The target was a Gp84-like domain-containing protein from Caudoviricetes, the tailed phages, and the sequence used may represent a single domain.

Target sequence: MTMYEATLVHVVKSVEVNSVNQYGDSVEELLERIETSASARGIEITKFKNIQGNAGDILKNGEIVGYWNIAEVSVVEGELVS

Its binding site spanned several β-strands and adjoining loops, which faced three strands of a 78-residue minibinder.

Starting binder: NEVKVDEKIVEKIIKILEKIIRKELKKEGFKVKRLQAVHRAFEEDGKPVLRIRFFVIVYDKKTKEALAYFYMIVIPLN

Predicted complex (target, then binder):
């Protein structure tokens, strides 16, 4: 069973002040869900142009307020491996 | 479960790790375009730890493509 984990990290002056994990069956589903939620709050989720991998910045009013990534995780005997 | 840490010690640890990451990525043929570290000190299973996340963008000179790497290191705080 393939599962994906999205990690969103809220950052203030290089300190992680909060992080959120979300899980889903595909990168596209997770990203769409995250982008829809962010758009509703005036928060921008960005990807770098021509980037391989699923990672980027979290912006508010043009300022970086966090980072995100989506990675494949494997479920082995009831434990997540990434 | 936040834990107090000496930020000067954290900065020193991060600088050492950044040097290691840059060196290893240069060996792989990448040019480091962006490297950012964030940290959190907290308790995990009753033990204090320092978690450091690295967000890295590299340029692969051979393929002319950008790549993103996301590293995480957890260090026990005695």
């Amino acid at each position: 069973m393939t599962m994906y984990e999205a990690t969103l990290v809220h950052v203030v002056k290089s300190v992680e002040v909060n992080s959120v994990n979300q899980y889903g069956d595909s990168v596209e589903e997770l990203l769409e869900r995250i982008e829809t939620s962010a758009s509703a709050r005036g928060i921008e989720i960005t990807k770098f142009k021509n980037i391989q991998g699923n990672a980027g910045d979290i912006l508010k009013n043009g300022e970086i307020v966090g980072y995100w990534n989506i990675a494949e995780v494997s479920v082995v005997e009831g434990e997540l491996v990434s | 479960n936040e834990v107090k840490v000496d930020e000067k010690i954290v900065e020193k640890i991060i600088k050492i790790l950044e040097k290691i990451i840059r060196k290893e990525l240069k060996k792989e043929g990448f040019k480091v375009k962006r490297l950012q570290a964030v940290h959190r000190a907290f308790e995990e299973d009753g033990k204090p730890v320092l978690r450091i996340r690295f967000f890295v963008i590299v340029y692969d000179k051979k393929t002319k493509e950008a790549l993103a790497y996301f590293y995480m290191i957890v260090i026990p705080l005695n």

In the starting complex, binder V38, F55 and I57 covered a largely nonpolar surface that included target V11, F48 and Y67. Backbone hydrogen bonds joined binder H39 to target S14 and E16, and binder A66 and A68 to target Q52. Salt bridges linked binder R34 to target D57, and binder R51 and R53 to target E16.

All structures and effects described here came from computational prediction of the interface, not from measurement. Each candidate was made from, and compared with, the working design, meaning the highest-ranked binder up to that point.

## Candidate 1: A66S

Binder A66, in strand 3, shared a backbone hydrogen bond with target Q52. Changing it to serine left the ranking about the same, and alanine was retained. Serine preserved the bond and rested against target I51. Because the bond used main-chain atoms, either small residue could probably support it.

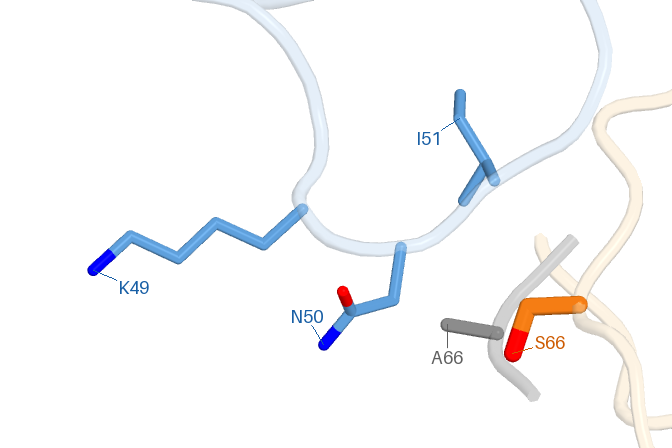
A66S is shown near target K49, N50 and I51, with the old side chain gray, the new one orange and target residues blue. The close-ups each come from a single predicted structure, whose polar contacts are dashed; the description keeps to bonds found in a majority of the models.

## Candidate 2: Y69K

Lysine replaced binder Y69, a strand 3 residue with no persistent target contact. Predicted affinity increased, and Y69K entered the working design. The lysine did not engage the target either, although binder H39 gained contact with target V15 and binder V38 lost contact with target S14. The benefit was presumably indirect, perhaps arising from overall charge or the seating of the sheet.

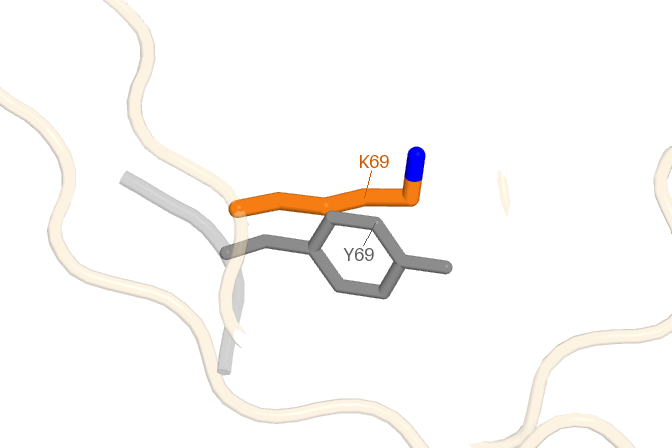
Y69K is shown, with no target residue close enough to draw.

## Candidate 3: R34M+V38W

Both changes lay in strand 1, where binder R34 rested on target F48 and paired with target D57, and binder V38 touched target V11, E16 and Y67. The calculation strongly disfavored the pair, which was dropped. No reliable binding arrangement emerged. Loss of the salt bridge or crowding by tryptophan could have been responsible, but the two were not separated.

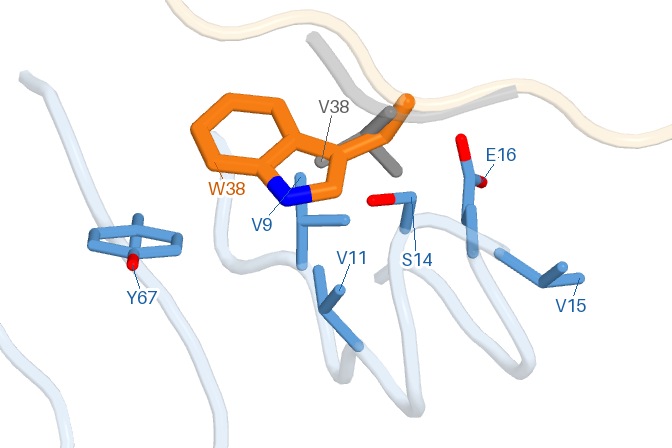
V38W is shown among target V9, V11, S14, V15, E16 and Y67.

## Candidate 4: V38F+L67D

Binder V38, against target V11, E16 and Y67, became phenylalanine, while binder L67, against target Q52 in strand 3, became aspartate. This candidate ranked far lower and was set aside. Phenylalanine still met target V11 and Y67, but aspartate only grazed the target's I51–G53 loop, and the backbone bond from binder A68 to target Q52 disappeared. Weaker backbone pairing was a plausible cause, although bulk at position 38 may also have mattered.

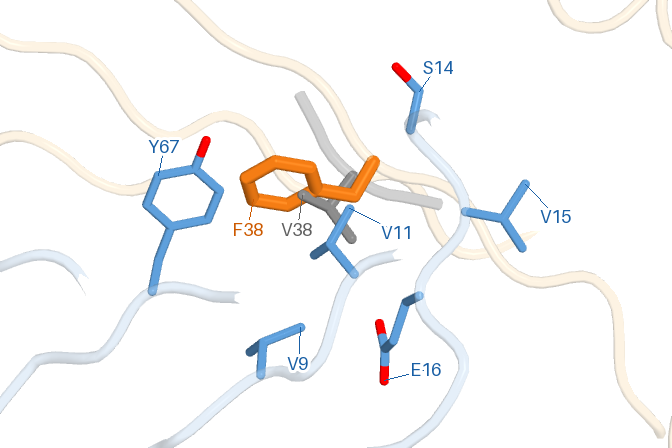
V38F is shown with target V9, V11, S14, V15, E16 and Y67.

## Candidate 5: A37L+F70K

Binder A37, in strand 1, only brushed target S14, whereas binder F70, in strand 3, lay against target N69. With leucine and lysine in their respective places, the design was predicted to bind much worse, and neither was kept. Leucine remained marginal, while lysine maintained contact with target N69 and added a hydrogen bond to it. That bond apparently could not offset losing the aromatic ring, enlarging residue 37, or both.

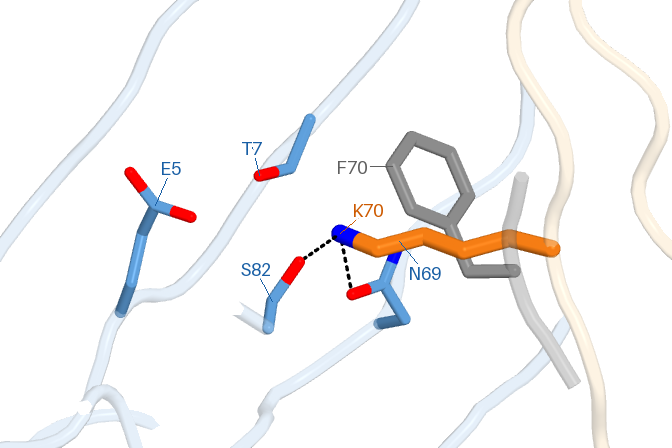
F70K is shown beside target E5, T7, N69 and S82.

## Candidate 6: Q36K

In strand 1, binder Q36 leaned on target Y67 and hydrogen-bonded to it. Lysine at this position was favored by the calculation and joined Y69K in the working design. It stayed against the tyrosine but gave up the hydrogen bond. A long, positively charged side chain may have suited both the aromatic ring and the target's overall acidity, although no new salt bridge appeared.

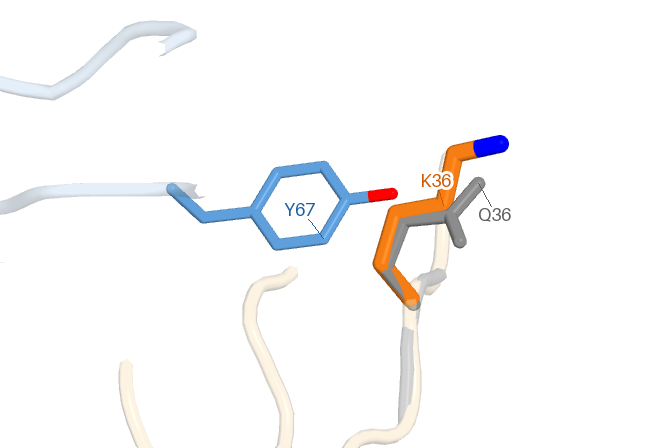
Q36K is shown next to target Y67.

## Candidate 7: R34I

Isoleucine replaced binder R34, the partner of target F48 and D57. Predicted affinity decreased sharply, so arginine stayed. Isoleucine made no lasting target contact, and the neighboring binder L35 met target F48 instead. A short, branched, neutral side chain probably lacked both the reach and the charge that let arginine engage an aromatic ring and a carboxylate together.

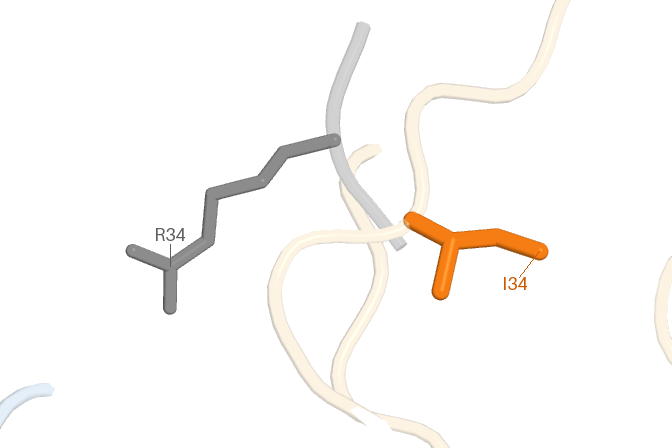
R34I is shown with the old binder superimposed on the new pose and no target residue near enough to draw.

## Candidate 8: A66D+F70P

Two strand 3 residues were changed: binder A66, which touched target I51 and bonded to the backbone of target Q52, and binder F70, which touched target N69. The combination ranked lower and was not adopted. Aspartate and proline preserved these contacts, although binder H39 lost target V15, so the contacts explained little. Proline's poor fit to β-strands or added negative charge near an acidic target may have contributed.

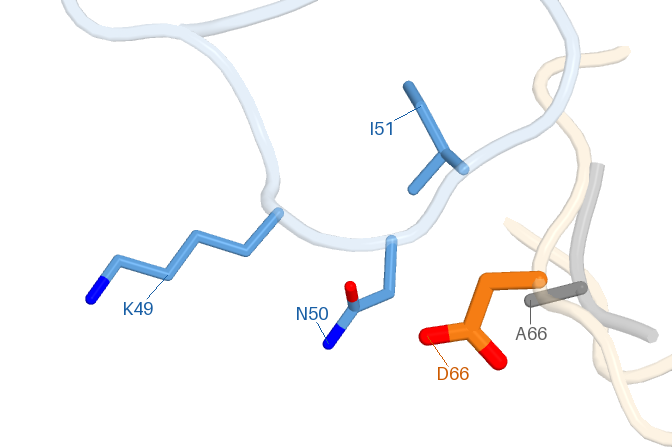
A66D is shown alongside target K49, N50 and I51.

## Candidate 9: R40F+R53A

Binder R40, in strand 1, lay against target E16. Binder R53, in strand 2, formed a salt bridge with that glutamate, touched target V9 and hydrogen-bonded to target S19. Replacing them with phenylalanine and alanine was heavily disfavored by the calculation, and both arginines were retained. The binder could no longer be placed with confidence. Removing two positive charges around target E16 was the likely cause, though each change's share was unknown.

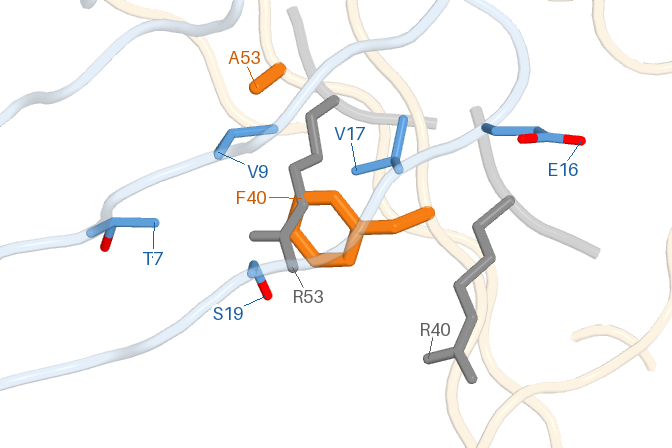
R40F+R53A is shown with target T7, V9, E16, V17 and S19.

## Candidate 10: I14V

Binder I14, in helix 1, had no regular contact with the target and was shortened to valine. The candidate ranked about level with the working design, which was kept. Valine likewise stayed off the interface, probably explaining the tolerance. Binder F55 lost contact with target W68 at no evident cost.

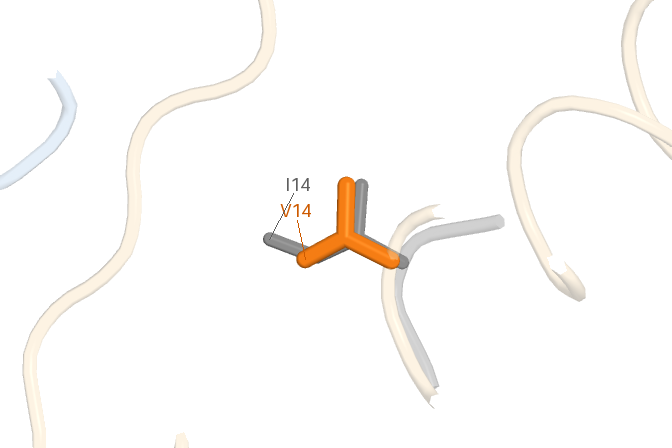
I14V is shown, with no target residue within drawing range.

## Candidate 11: R34F

Phenylalanine was substituted for binder R34, which contacted target F48 and D57. The result was predicted to bind far worse and was discarded. The ring found no stable partner. Binder L35 gained target F48, but binder I57 lost it, and binder V38 lost target Y67. Together with R34I, this suggested that hydrophobicity, whether aliphatic or aromatic, could not replace the salt bridge.

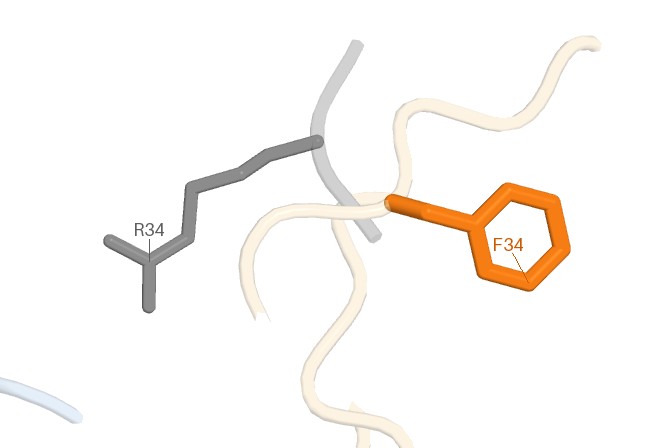
R34F is shown with the old binder overlaid on the new pose and no target residue close enough to include.

## Candidate 12: K36E

Binder K36, resting on target Y67, was changed to glutamate, reversing its charge. A large decrease in predicted affinity followed, and lysine remained. Glutamate touched the tyrosine and restored a hydrogen bond to it. Lysine thus ranked above glutamine and far above glutamate, suggesting that charge mattered more here than hydrogen bonding.

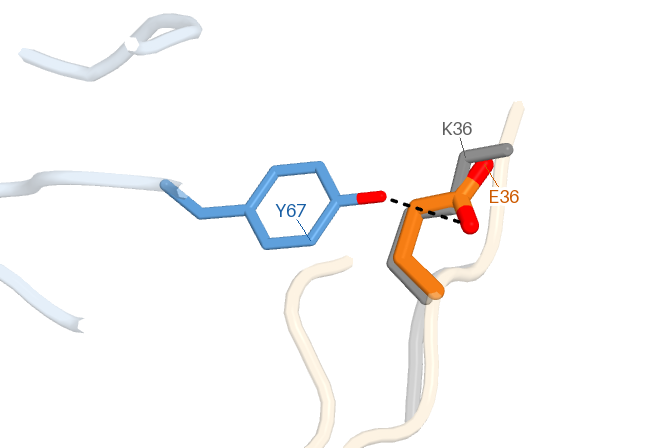
K36E is shown beside target Y67.

## Candidate 13: E7P+M72V

Proline replaced binder E7 in helix 1, and valine replaced binder M72 in strand 3; neither original residue consistently touched the target. The candidate ranked higher, and both changes were carried forward. The new residues also lay off the interface, but binder F55 gained contact with target N69, and binder F70 with target T7. Proline near the helix start, valine's preference for strands or removal of a negative charge might have helped, but neither change could be credited alone.

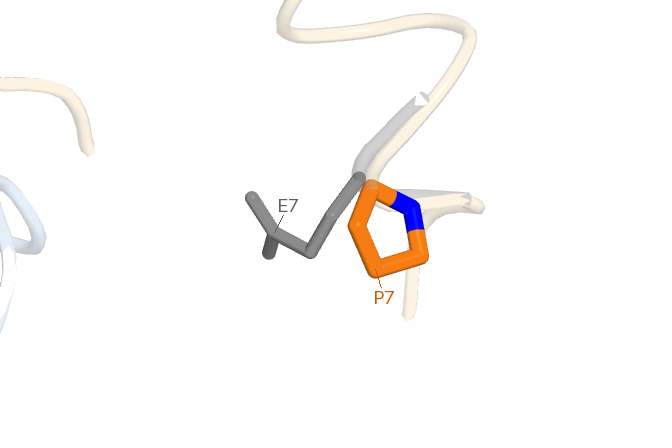
E7P is shown, with no target residue near enough to appear.

## Candidate 14: K36A+A66H

Binder K36, against target Y67, became alanine, and binder A66, which met target I51 and Q52, became histidine. The calculation strongly disfavored this combination, leaving the working design unchanged. Both positions kept their partners, but binder F55 lost target W68 and N69, and binder F70 exchanged target T7 for target A55. A cost from removing lysine would fit the earlier results at position 36, although the larger histidine may also have shifted the sheet.

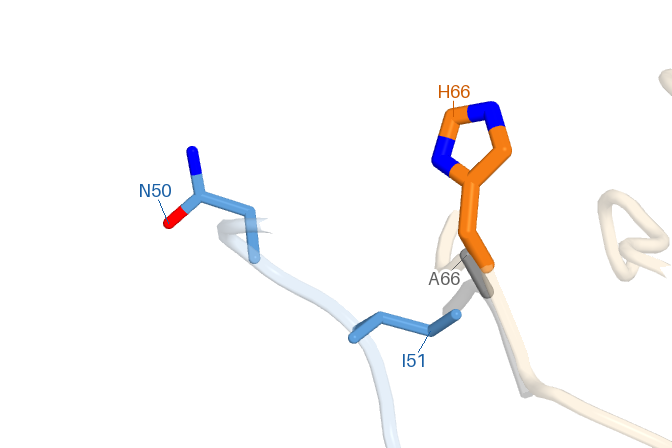
A66H is shown near target N50 and I51.

## Candidate 15: E65M

Binder E65, in strand 3, hydrogen-bonded to target Q52. With methionine there, predicted affinity was essentially unchanged, and the change was not taken up. Methionine lost the bond and only skimmed the glutamine. The bond probably contributed little on balance, as is common where water competes for polar groups.

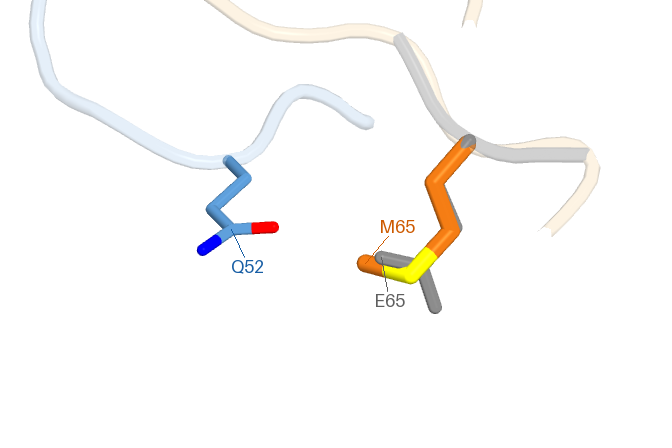
E65M is shown next to target Q52.

## Candidate 16: F55L+A66Y

Binder F55, in strand 2, lay across target V9, Y67, W68 and N69. It became leucine, while binder A66, beside target I51 and Q52, became tyrosine. The pair ranked much lower and was rejected. Tyrosine kept alanine's contacts, but leucine touched only target F48. Binder R34 lost target F48 and D57, and binder K36 lost target Y67. Removing the central ring may have unseated the interface, though a contribution from tyrosine could not be excluded.

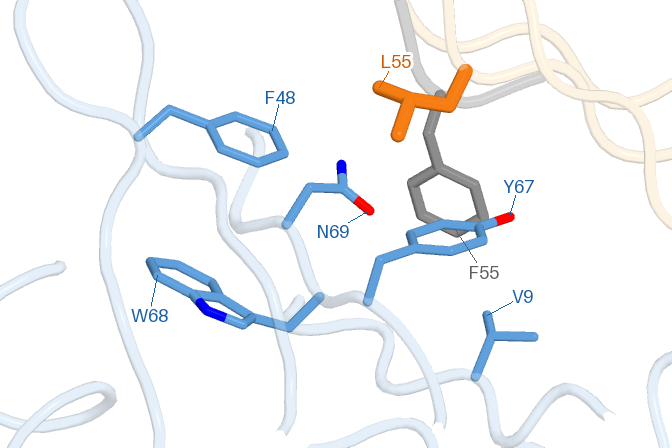
F55L is shown among target V9, F48, Y67, W68 and N69.

## Candidate 17: E28L

Leucine replaced binder E28, a helix 1 residue without sustained target contact. The calculation showed no clear preference, and glutamate was kept. Leucine did not engage the target either, suggesting that removing a negative charge was not useful at every position.

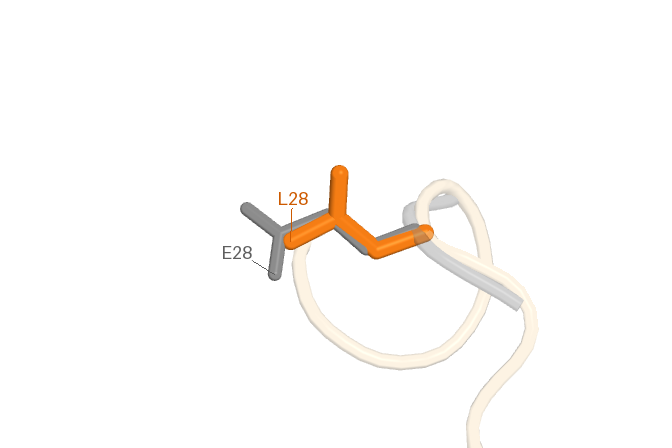
E28L is shown, with no target residue close enough to display.

## The final design and the target's preferences

The highest-ranked design carried E7P+Q36K+Y69K+M72V. Its interface was modelled with confidence, and it was predicted to bind far better than the starting binder.

Final binder: NEVKVDPKIVEKIIKILEKIIRKELKKEGFKVKRLKAVHRAFEEDGKPVLRIRFFVIVYDKKTKEALAKFYVIVIPLN

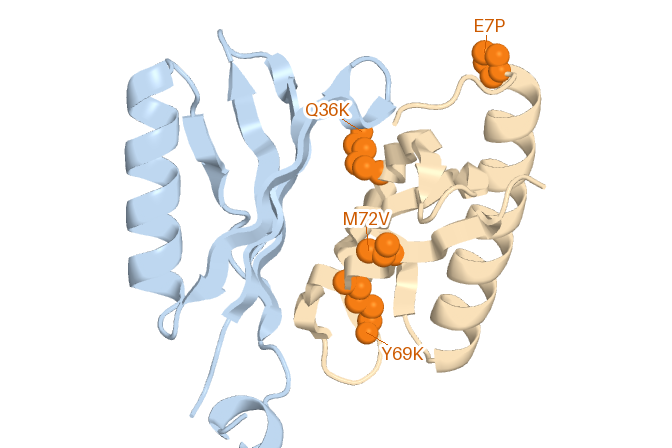
The final complex is shown with the target pale blue, the binder pale orange and side chains that differ from the start as orange spheres.

The predictions favored a binder sheet with a nonpolar center and positively charged flanks. At the center, aromatic F55, compact V38 and I57 covered target V9, V11, F48 and Y67, while binder F70 met target T7 and N69. Single changes gave the firmest evidence for arginine at binder position 34, facing target F48 and D57, and lysine at position 36, against target Y67. Support for binder V38, F55 and F70, and for R40 and R53 around target E16, came only from paired changes. Binder H39, R51 and I57 made contacts but were never varied.

The favored models also preserved backbone pairing from binder H39 to target S14 and E16, and from binder A66 and A68 to target Q52, with alanine or serine sufficient at position 66. Away from direct contact, they preferred binder K69 and the combination of P7 with V72. They disfavored hydrophobic replacements for binder R34 and negative charge at position 36. With less certainty, they argued against large rings at binder positions 38 and 66, aspartate at 66 or 67, loss of the aromatic side chains at 55 and 70, and removal of the arginines surrounding target E16.